Side-chain replacements in a minibinder against an IS110 family transposase

The target, an IS110 family transposase from Paracoccaceae, possibly a single domain of it: MDKLSHGRVIGIDVSRDWLDVHCLPDGHRCKVPNTPTGHAAVADLARERDAVVCFESTGGQEWQLWALLETEGVAARQVPPAQVKAFAQSRGTRAKTDRIDAELIARFFAFRPEAGRSLPAEKLRLLRALTTKRAQLVEMRKRLLAQIRAHQKLGNAVMFEDVDTELKQRIDSLIKEF

The starting binder, a 73-residue miniprotein: HSHHLSPYDQLKVEIFMPEVAIRKLLAGELITEQDVRDALEDLIKLNNGNFTDQEIELMYQMMLRIRREENAQ

Predicted complex (target, then binder):
């Protein structure tokens, strides 16, 4: 309630490689990469401004940003693209483009904050579970490398080489998928 | 004690469960006992069948414990 009553909104236009950022009410703009570094920058910006972050559904490109914001306790809302487009048309906007940008997303959310939805608990649990799995795989890899070094010190490297190689390939492949 | 897997064999069991766990998690499904048996068979193949019956039983019980922990999340 308090964050929405302050009218401080950050609209994000999410693409595969980039996040275009527009802050209300002051109009600050920036562009950051759609990577963990850029996600952290958005979280920092939102905390600095005590703002709610909003963005459209993009077929999954928004999920990593959304999960970080939820983990960091930053309020985040997804808005429906069709309503954002209708909002632009109802205002008789100056630009005659089909493209929805970060400013339009921010202004729509400021106008109709009830249209935004929170990250479903099911998806948040999934994202947290995957993060936990990645941490576990990294630790397993560390333990496997220690065993491989021990095999070499004992002069048993040839005996274990095939199994060690298969195990390392399996772990590396799983970590790569994250 | 002779009733314990070596740290290396324990690590093998732990390495063979995450792929199943991730696949089931993404599908919104629980890990079944058949999933565990399939993973155990793959692990035995990787090790060229060089496990005793006792070791296989210990690995199976460890995999069932991991299944219960994963399904409880």

The site was a mostly helical surface between the target's Leu126 and Phe178, mixing greasy side chains with charged ones such as Lys133, Arg143 and Arg170. The binder laid its first helix along it. Every structure and effect described here was predicted rather than measured, and real binding may differ.

Each step was compared with the baseline, the best design up to that point. All replacements were in the binder, and every residue numbered above 100 belongs to the target.

Step 1. Glutamate went in place of both Pro7 and Tyr8. Pro7 had grazed Gln147, while Tyr8 had rested against Gln147, His151, Phe160, Val163 and Leu167 and hydrogen-bonded to Asp164. The pair was expected to lower affinity sharply and was dropped. No reliable pose emerged. Trading a ring for a negative charge beside Asp164 was a plausible cause, though the proline's loss could have contributed.

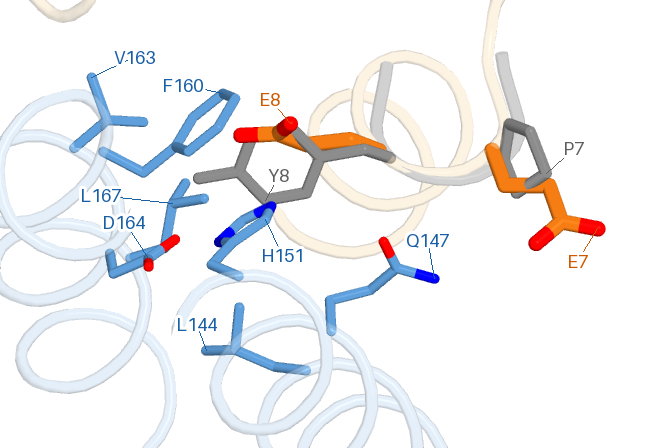
Glutamates at positions 7 and 8, overlaid on the baseline pose near His151, Phe160 and Asp164, with old side chains gray, new ones orange and target residues blue. Dashes in these pictures mark polar contacts in a single prediction; some don't hold up in repeat predictions, and the text doesn't count them.

Step 2. Isoleucine went in place of Phe16, which had leaned on Leu167 and Arg170, and alanine in place of Met59, which had no lasting target contact. For predicted binding this was beneficial, and both entered the baseline. Ile16 only brushed Arg170, Ala59 made no steady contact, and Ile15 lost touch with Arg170. However, the binder's Asp42 gained a salt bridge to that arginine, perhaps because removing the ring made room.

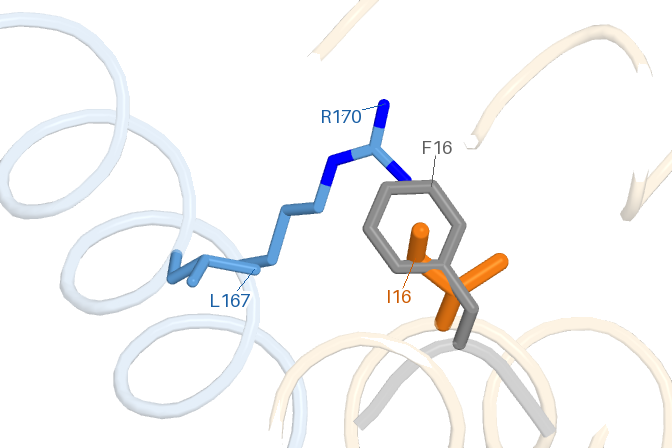
Isoleucine in place of Phe16, with Leu167 and Arg170.

Step 3. Leucine went in place of Ile15, which had touched Leu167 and Ile171, and asparagine in place of Leu46, which had reached Glu166 and Leu167 from the second helix. With these replacements the binder was predicted to bind far worse, and neither was kept. Its placement became uncertain. Asparagine may have been too polar to cover Leu167, or leucine's different branching may have fitted poorly.

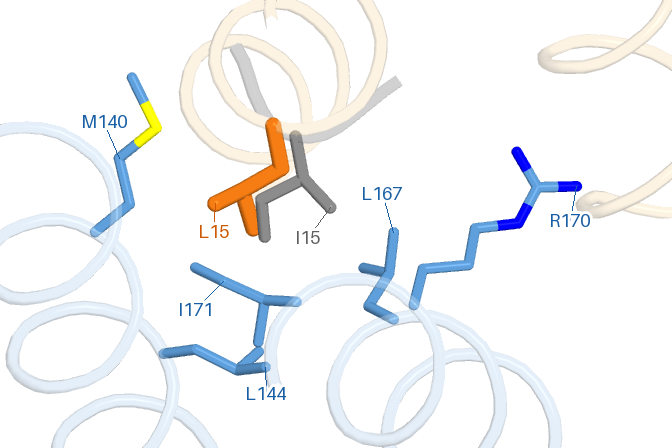
Leucine in place of Ile15, overlaid on the baseline pose near Leu167 and Ile171.

Step 4. Arginine went in place of Leu26, which had lain against Leu130, and glutamine in place of Glu41, which had no steady partner on the target. The prediction was for probably tighter binding, and both were carried forward. Arg26 still lay against Leu130, as its long hydrocarbon stem allowed, and Gln41 stayed off the interface. Ile15 gained contact with Met140, and Leu46 with Arg170. The added positive charge may have suited nearby Glu177, but the replacements were not separated.

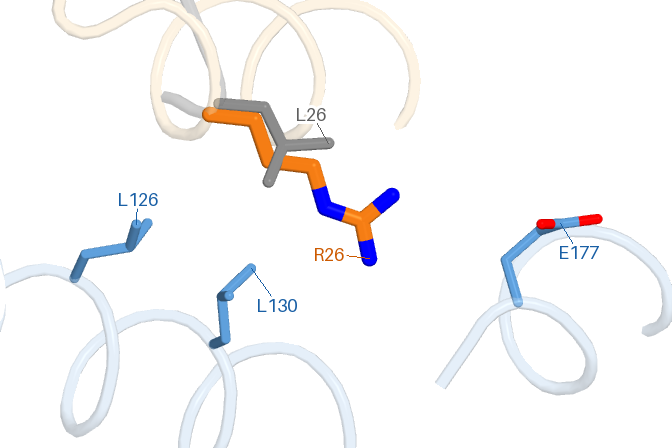
Arginine in place of Leu26, with Leu126, Leu130 and Glu177.

Step 5. Phenylalanine went in place of Arg26, next to Leu130, and serine in place of Glu70, which had formed a salt bridge from the third helix to Lys133. The model suggested that this greatly loosened binding, so the baseline stood. It gave no dependable pose. Serine was probably too short to reach Lys133, although the loss of arginine may also have mattered.

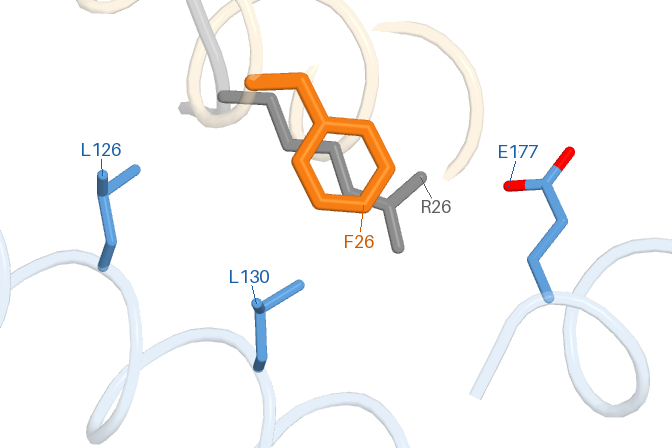
Phenylalanine in place of Arg26, with Leu126, Leu130 and Glu177.

Step 6. Tryptophan went in place of Leu11, which had nestled among Met140, Arg143 and Leu144, and histidine in place of Leu25, which had covered Leu126, Ala129 and Leu130. These were expected to lower affinity steeply and were discarded. The binder found no convincing position. Tryptophan may have crowded its site, and histidine was a polar partner for a wholly nonpolar patch.

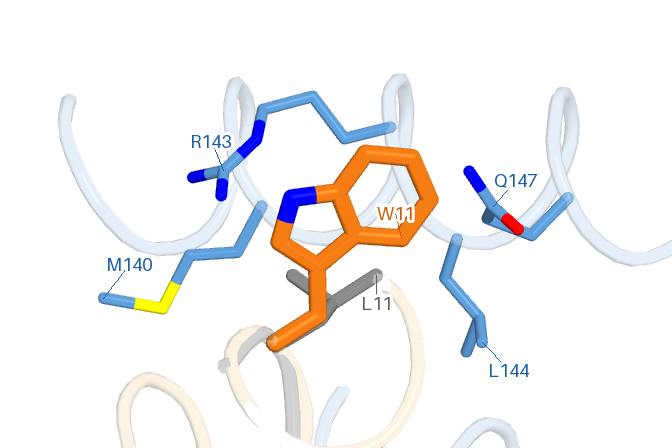
Tryptophan in place of Leu11, overlaid on the baseline pose near Met140, Arg143 and Leu144.

Step 7. Methionine went in place of Leu11, beside Met140, Arg143 and Leu144, and tyrosine in place of Ile22, which had touched Lys133 and Phe178. For predicted binding the pair was very harmful, and it was set aside. No trustworthy complex was available to explain why. Tyrosine's bulk was one suspect, and the loss of leucine's compact shape another.

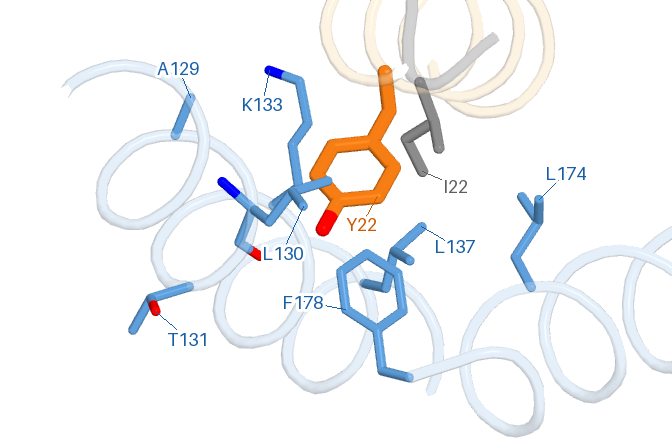
Tyrosine in place of Ile22, overlaid on the baseline pose near Lys133, Leu137 and Phe178.

Step 8. Asparagine went in place of Glu14, which had touched Met140 and paired with Arg143, and leucine in place of Ile16, which had skimmed Arg170. So changed, the binder was predicted to bind about equally well, and the baseline remained. Asn14 kept Met140 but lost the salt bridge, while Leu16 sat more fully against Arg170. Leu11 lost contact with Met140 and Leu144, and Ile15 with Met140. The bridge seemed dispensable, unless Leu16 compensated.

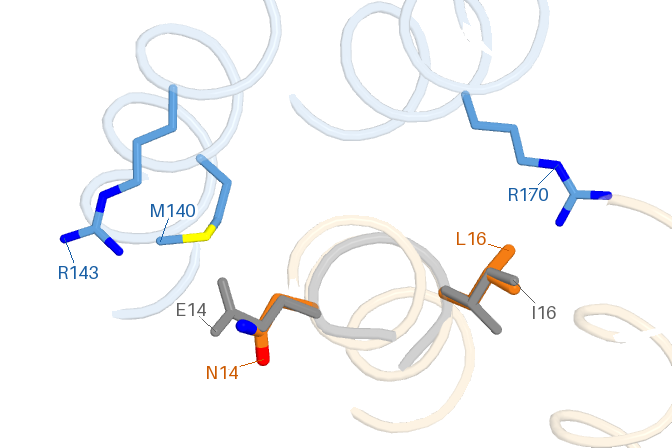
Asparagine at position 14 and leucine at 16, with Met140, Arg143 and Arg170.

Step 9. Methionine went in place of Leu25, on the patch of Leu126, Ala129 and Leu130, and lysine in place of Glu70, the partner of Lys133. Predicted binding was probably much looser, and neither replacement survived. The pose could not be assigned with confidence. The new lysine would likely have repelled Lys133, and flexible methionine may have covered the patch less snugly.

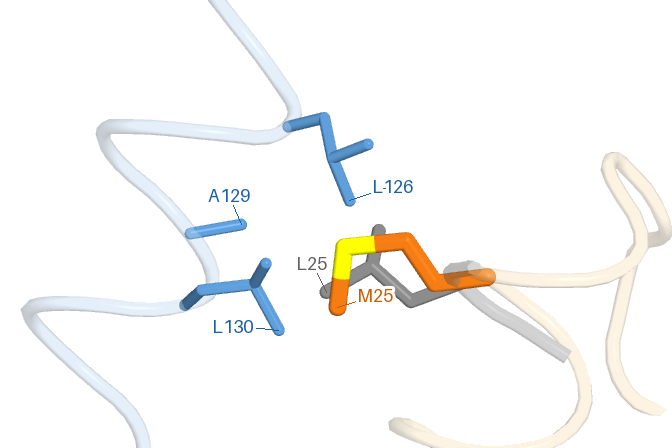
Methionine in place of Leu25, overlaid on the baseline pose near Leu126, Ala129 and Leu130.

Step 10. Phenylalanine went in place of Tyr8, which had touched Gln147, His151, Phe160 and Leu167 and hydrogen-bonded to Asp164, and alanine in place of Gly28, a loop residue without steady target contact. The modelling suggested a severe loosening of binding, and both were rejected. No credible pose remained. Phenylalanine lacked the hydroxyl for Asp164, but alanine might also have strained a loop that needed glycine's flexibility.

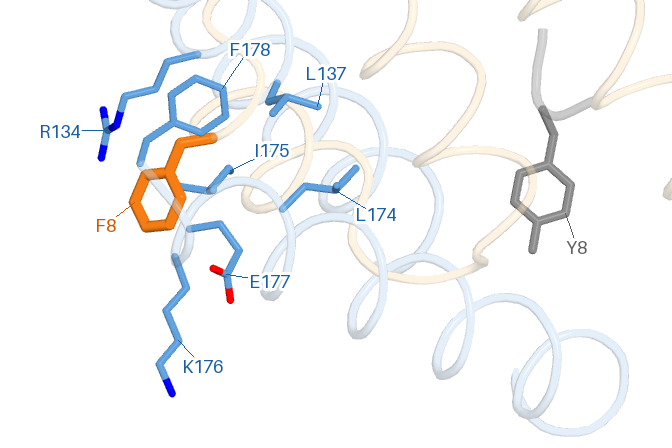
Phenylalanine in place of Tyr8, overlaid on the baseline pose, with Arg134, Leu137, Leu174 and Phe178 drawn.

Step 11. Phenylalanine went in place of Ile15, which had touched Met140, Leu167 and Ile171, and methionine in place of Pro18, which had touched Leu137 and Met140. The pair was expected to raise affinity and joined the baseline. Phe15 spanned Leu137, Met140, Arg170, Ile171 and Leu174, while Met18 added Lys133 and Gln136 to proline's partners. Tyr8 gained Val163 and a hydrogen bond to the Asp164 backbone, and Ile22 reached Leu137, although Glu14 left Met140 and Leu46 left Arg170. The larger side chains probably filled the greasy center better, and removing a mid-helix proline may have steadied the helix.

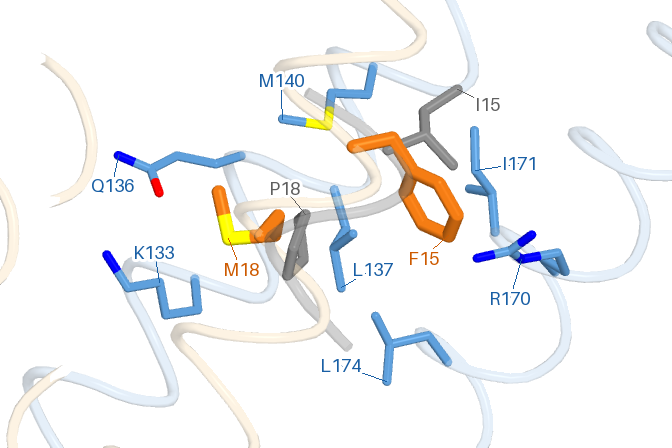
Phenylalanine at position 15 and methionine at 18, with Lys133, Leu137, Met140, Ile171 and Leu174.

Step 12. Glutamine went in place of both Arg26, by then salt-bridged to Glu177, and Glu70, still paired with Lys133. For predicted binding this was essentially inconsequential, and the baseline was retained. Gln26 just grazed Leu130, Gln70 hydrogen-bonded to Lys133, and Leu25 gained contact with that lysine. Neither charge appeared essential when a long polar side chain stood in.

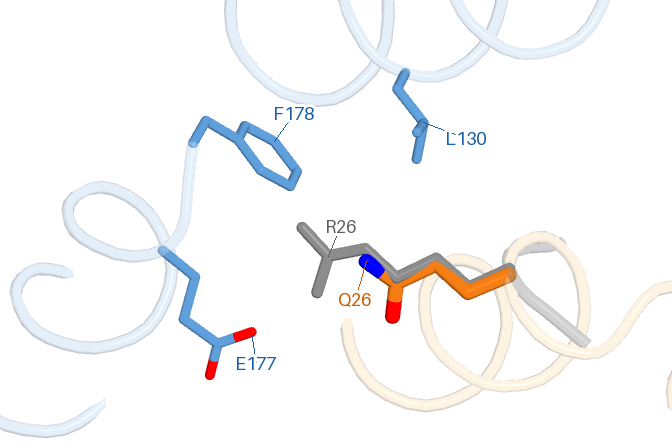
Glutamine in place of Arg26, with Leu130, Glu177 and Phe178.

Step 13. Alanine went in place of Glu14, the partner of Arg143, and methionine in place of Leu25, over Leu126, Ala129 and Leu130. With both, the binder was predicted to bind much worse, and they were abandoned. There was no reliable docked structure. Since position 14 had tolerated losing its charge and Met25 had also appeared in step 9, suspicion fell on methionine, without proof.

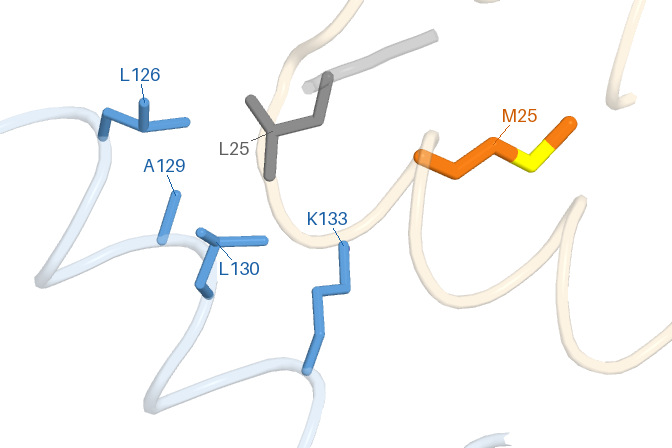
Methionine in place of Leu25, overlaid on the baseline pose near Leu126, Ala129, Leu130 and Lys133.

Step 14. Tryptophan went in place of Ile22, which had sat among Lys133, Leu137, Leu174 and Phe178, and tyrosine in place of Asp42, the salt-bridge partner of Arg170. The forecast was for probably far looser binding, so neither was adopted. Trp22 kept Leu174 and Phe178, reached Leu130 and hydrogen-bonded to Glu177, but lost Lys133 and Leu137. Tyr42 lay against Arg170 and hydrogen-bonded to Glu166. The new contacts apparently could not offset an ill-fitting ring, the lost bridge, or both.

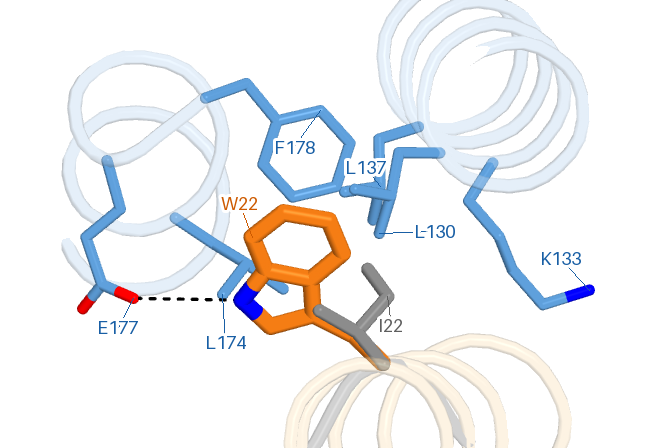
Tryptophan in place of Ile22, with Leu130, Leu174, Glu177 and Phe178.

Step 15. Alanine went in place of Leu25, which had covered Leu126, Ala129 and Leu130, and phenylalanine in place of Arg26, which had paired with Glu177. The modelled complex suggested looser binding, and the baseline held. Ala25 made only a glancing contact with Leu126, Phe26 rested on Leu130, and Ile22 lost Leu137. Because glutamine had shown the Glu177 bridge to be expendable, the uncovered patch seemed the likelier cause.

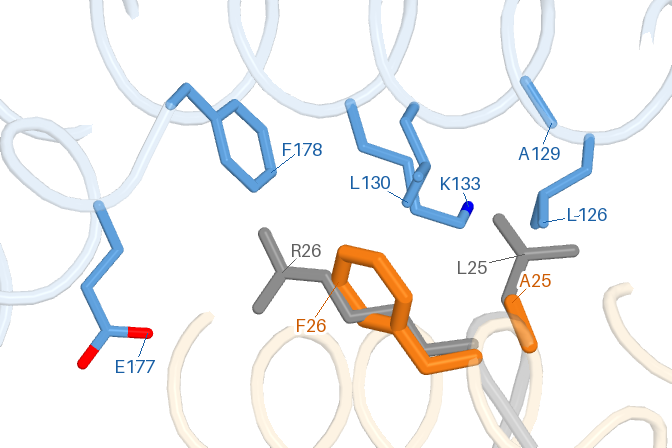
Alanine at position 25 and phenylalanine at 26, with Leu126, Ala129, Leu130 and Glu177.

Step 16. Tryptophan went in place of Tyr8, which had hydrogen-bonded to Asp164 amid Gln147, His151, Phe160, Val163 and Leu167, and tyrosine in place of Ile16, at the edge of Arg170. These were expected to lower affinity and were not kept. Trp8 retained only Gln147 and His151, hydrogen-bonding to the latter. Tyr16 leaned on and hydrogen-bonded to Arg170, while Asp42 lost its bridge there. As with the original Phe16, a ring may have kept that aspartate from the arginine.

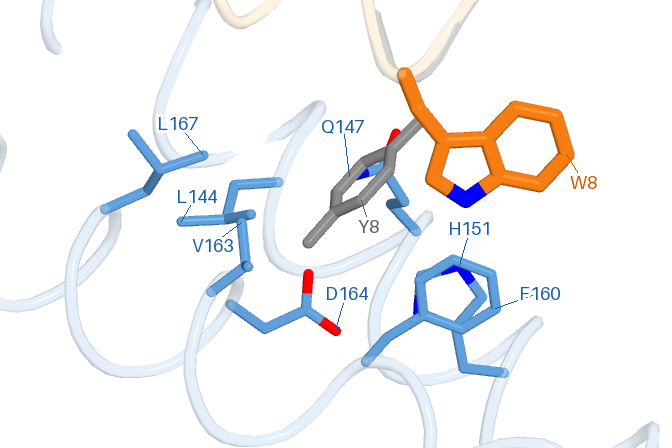
Tryptophan in place of Tyr8, with Gln147, His151, Phe160 and Asp164.

Step 17. Isoleucine went in place of Phe15, which had spanned Leu137, Met140, Arg170, Ile171 and Leu174, and lysine in place of Arg26, opposite Glu177. For predicted binding this made little difference, and the baseline stayed. Ile15 returned to Met140, Leu167 and Ile171, while Lys26 touched Leu130 and kept the salt bridge. Met18 gained Leu174, and Ile22 lost Leu137 and Leu174. This hinted that Met18 had supplied much of the gain in step 11, though lysine complicated the comparison.

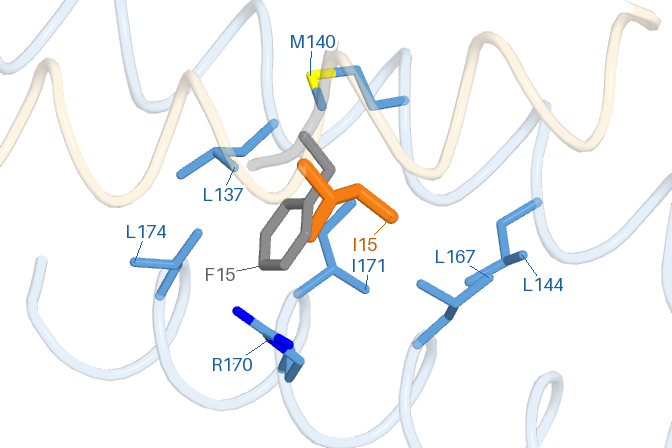
Isoleucine in place of Phe15, with Met140, Leu167 and Ile171.

The best design overall came from step 11 and carried Phe15, Ile16, Met18, Arg26, Gln41 and Ala59. It had a confidently modelled interface and was predicted to bind far better than the starting binder.

Its sequence: HSHHLSPYDQLKVEFIMMEVAIRKLRAGELITEQDVRDALQDLIKLNNGNFTDQEIELAYQMMLRIRREENAQ

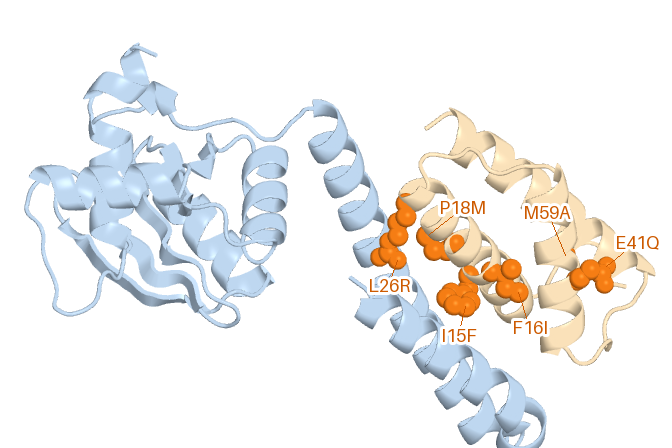
The whole final complex, with the target pale blue, the binder pale orange and side chains that differ from the start as orange spheres.

Because replacements came in pairs, the preferences at single positions remained inferences. The predictions favored a nonpolar stripe along the binder's first helix: Leu11 against Met140 and Leu144, phenylalanine or isoleucine at 15 against Ile171, Met18 over Leu137 and Met140, Ile22 against Phe178, and Leu25 on Leu126, Ala129 and Leu130. At one end they favored Tyr8, offering both a ring for packing and a hydroxyl for Asp164. From the second helix, Leu46 covered Val163 and Leu167.

Around this core, the predictions favored Glu19 and Asp42 facing Arg170, with isoleucine or leucine at 16. They allowed more freedom at the rim: glutamate or asparagine at 14, arginine, lysine or glutamine at 26, and glutamate or glutamine at 70. They disfavored designs with large rings at 11, 16 or 22, phenylalanine at 26, asparagine at 46, serine or lysine at 70, or any tested replacement of Tyr8 or Leu25.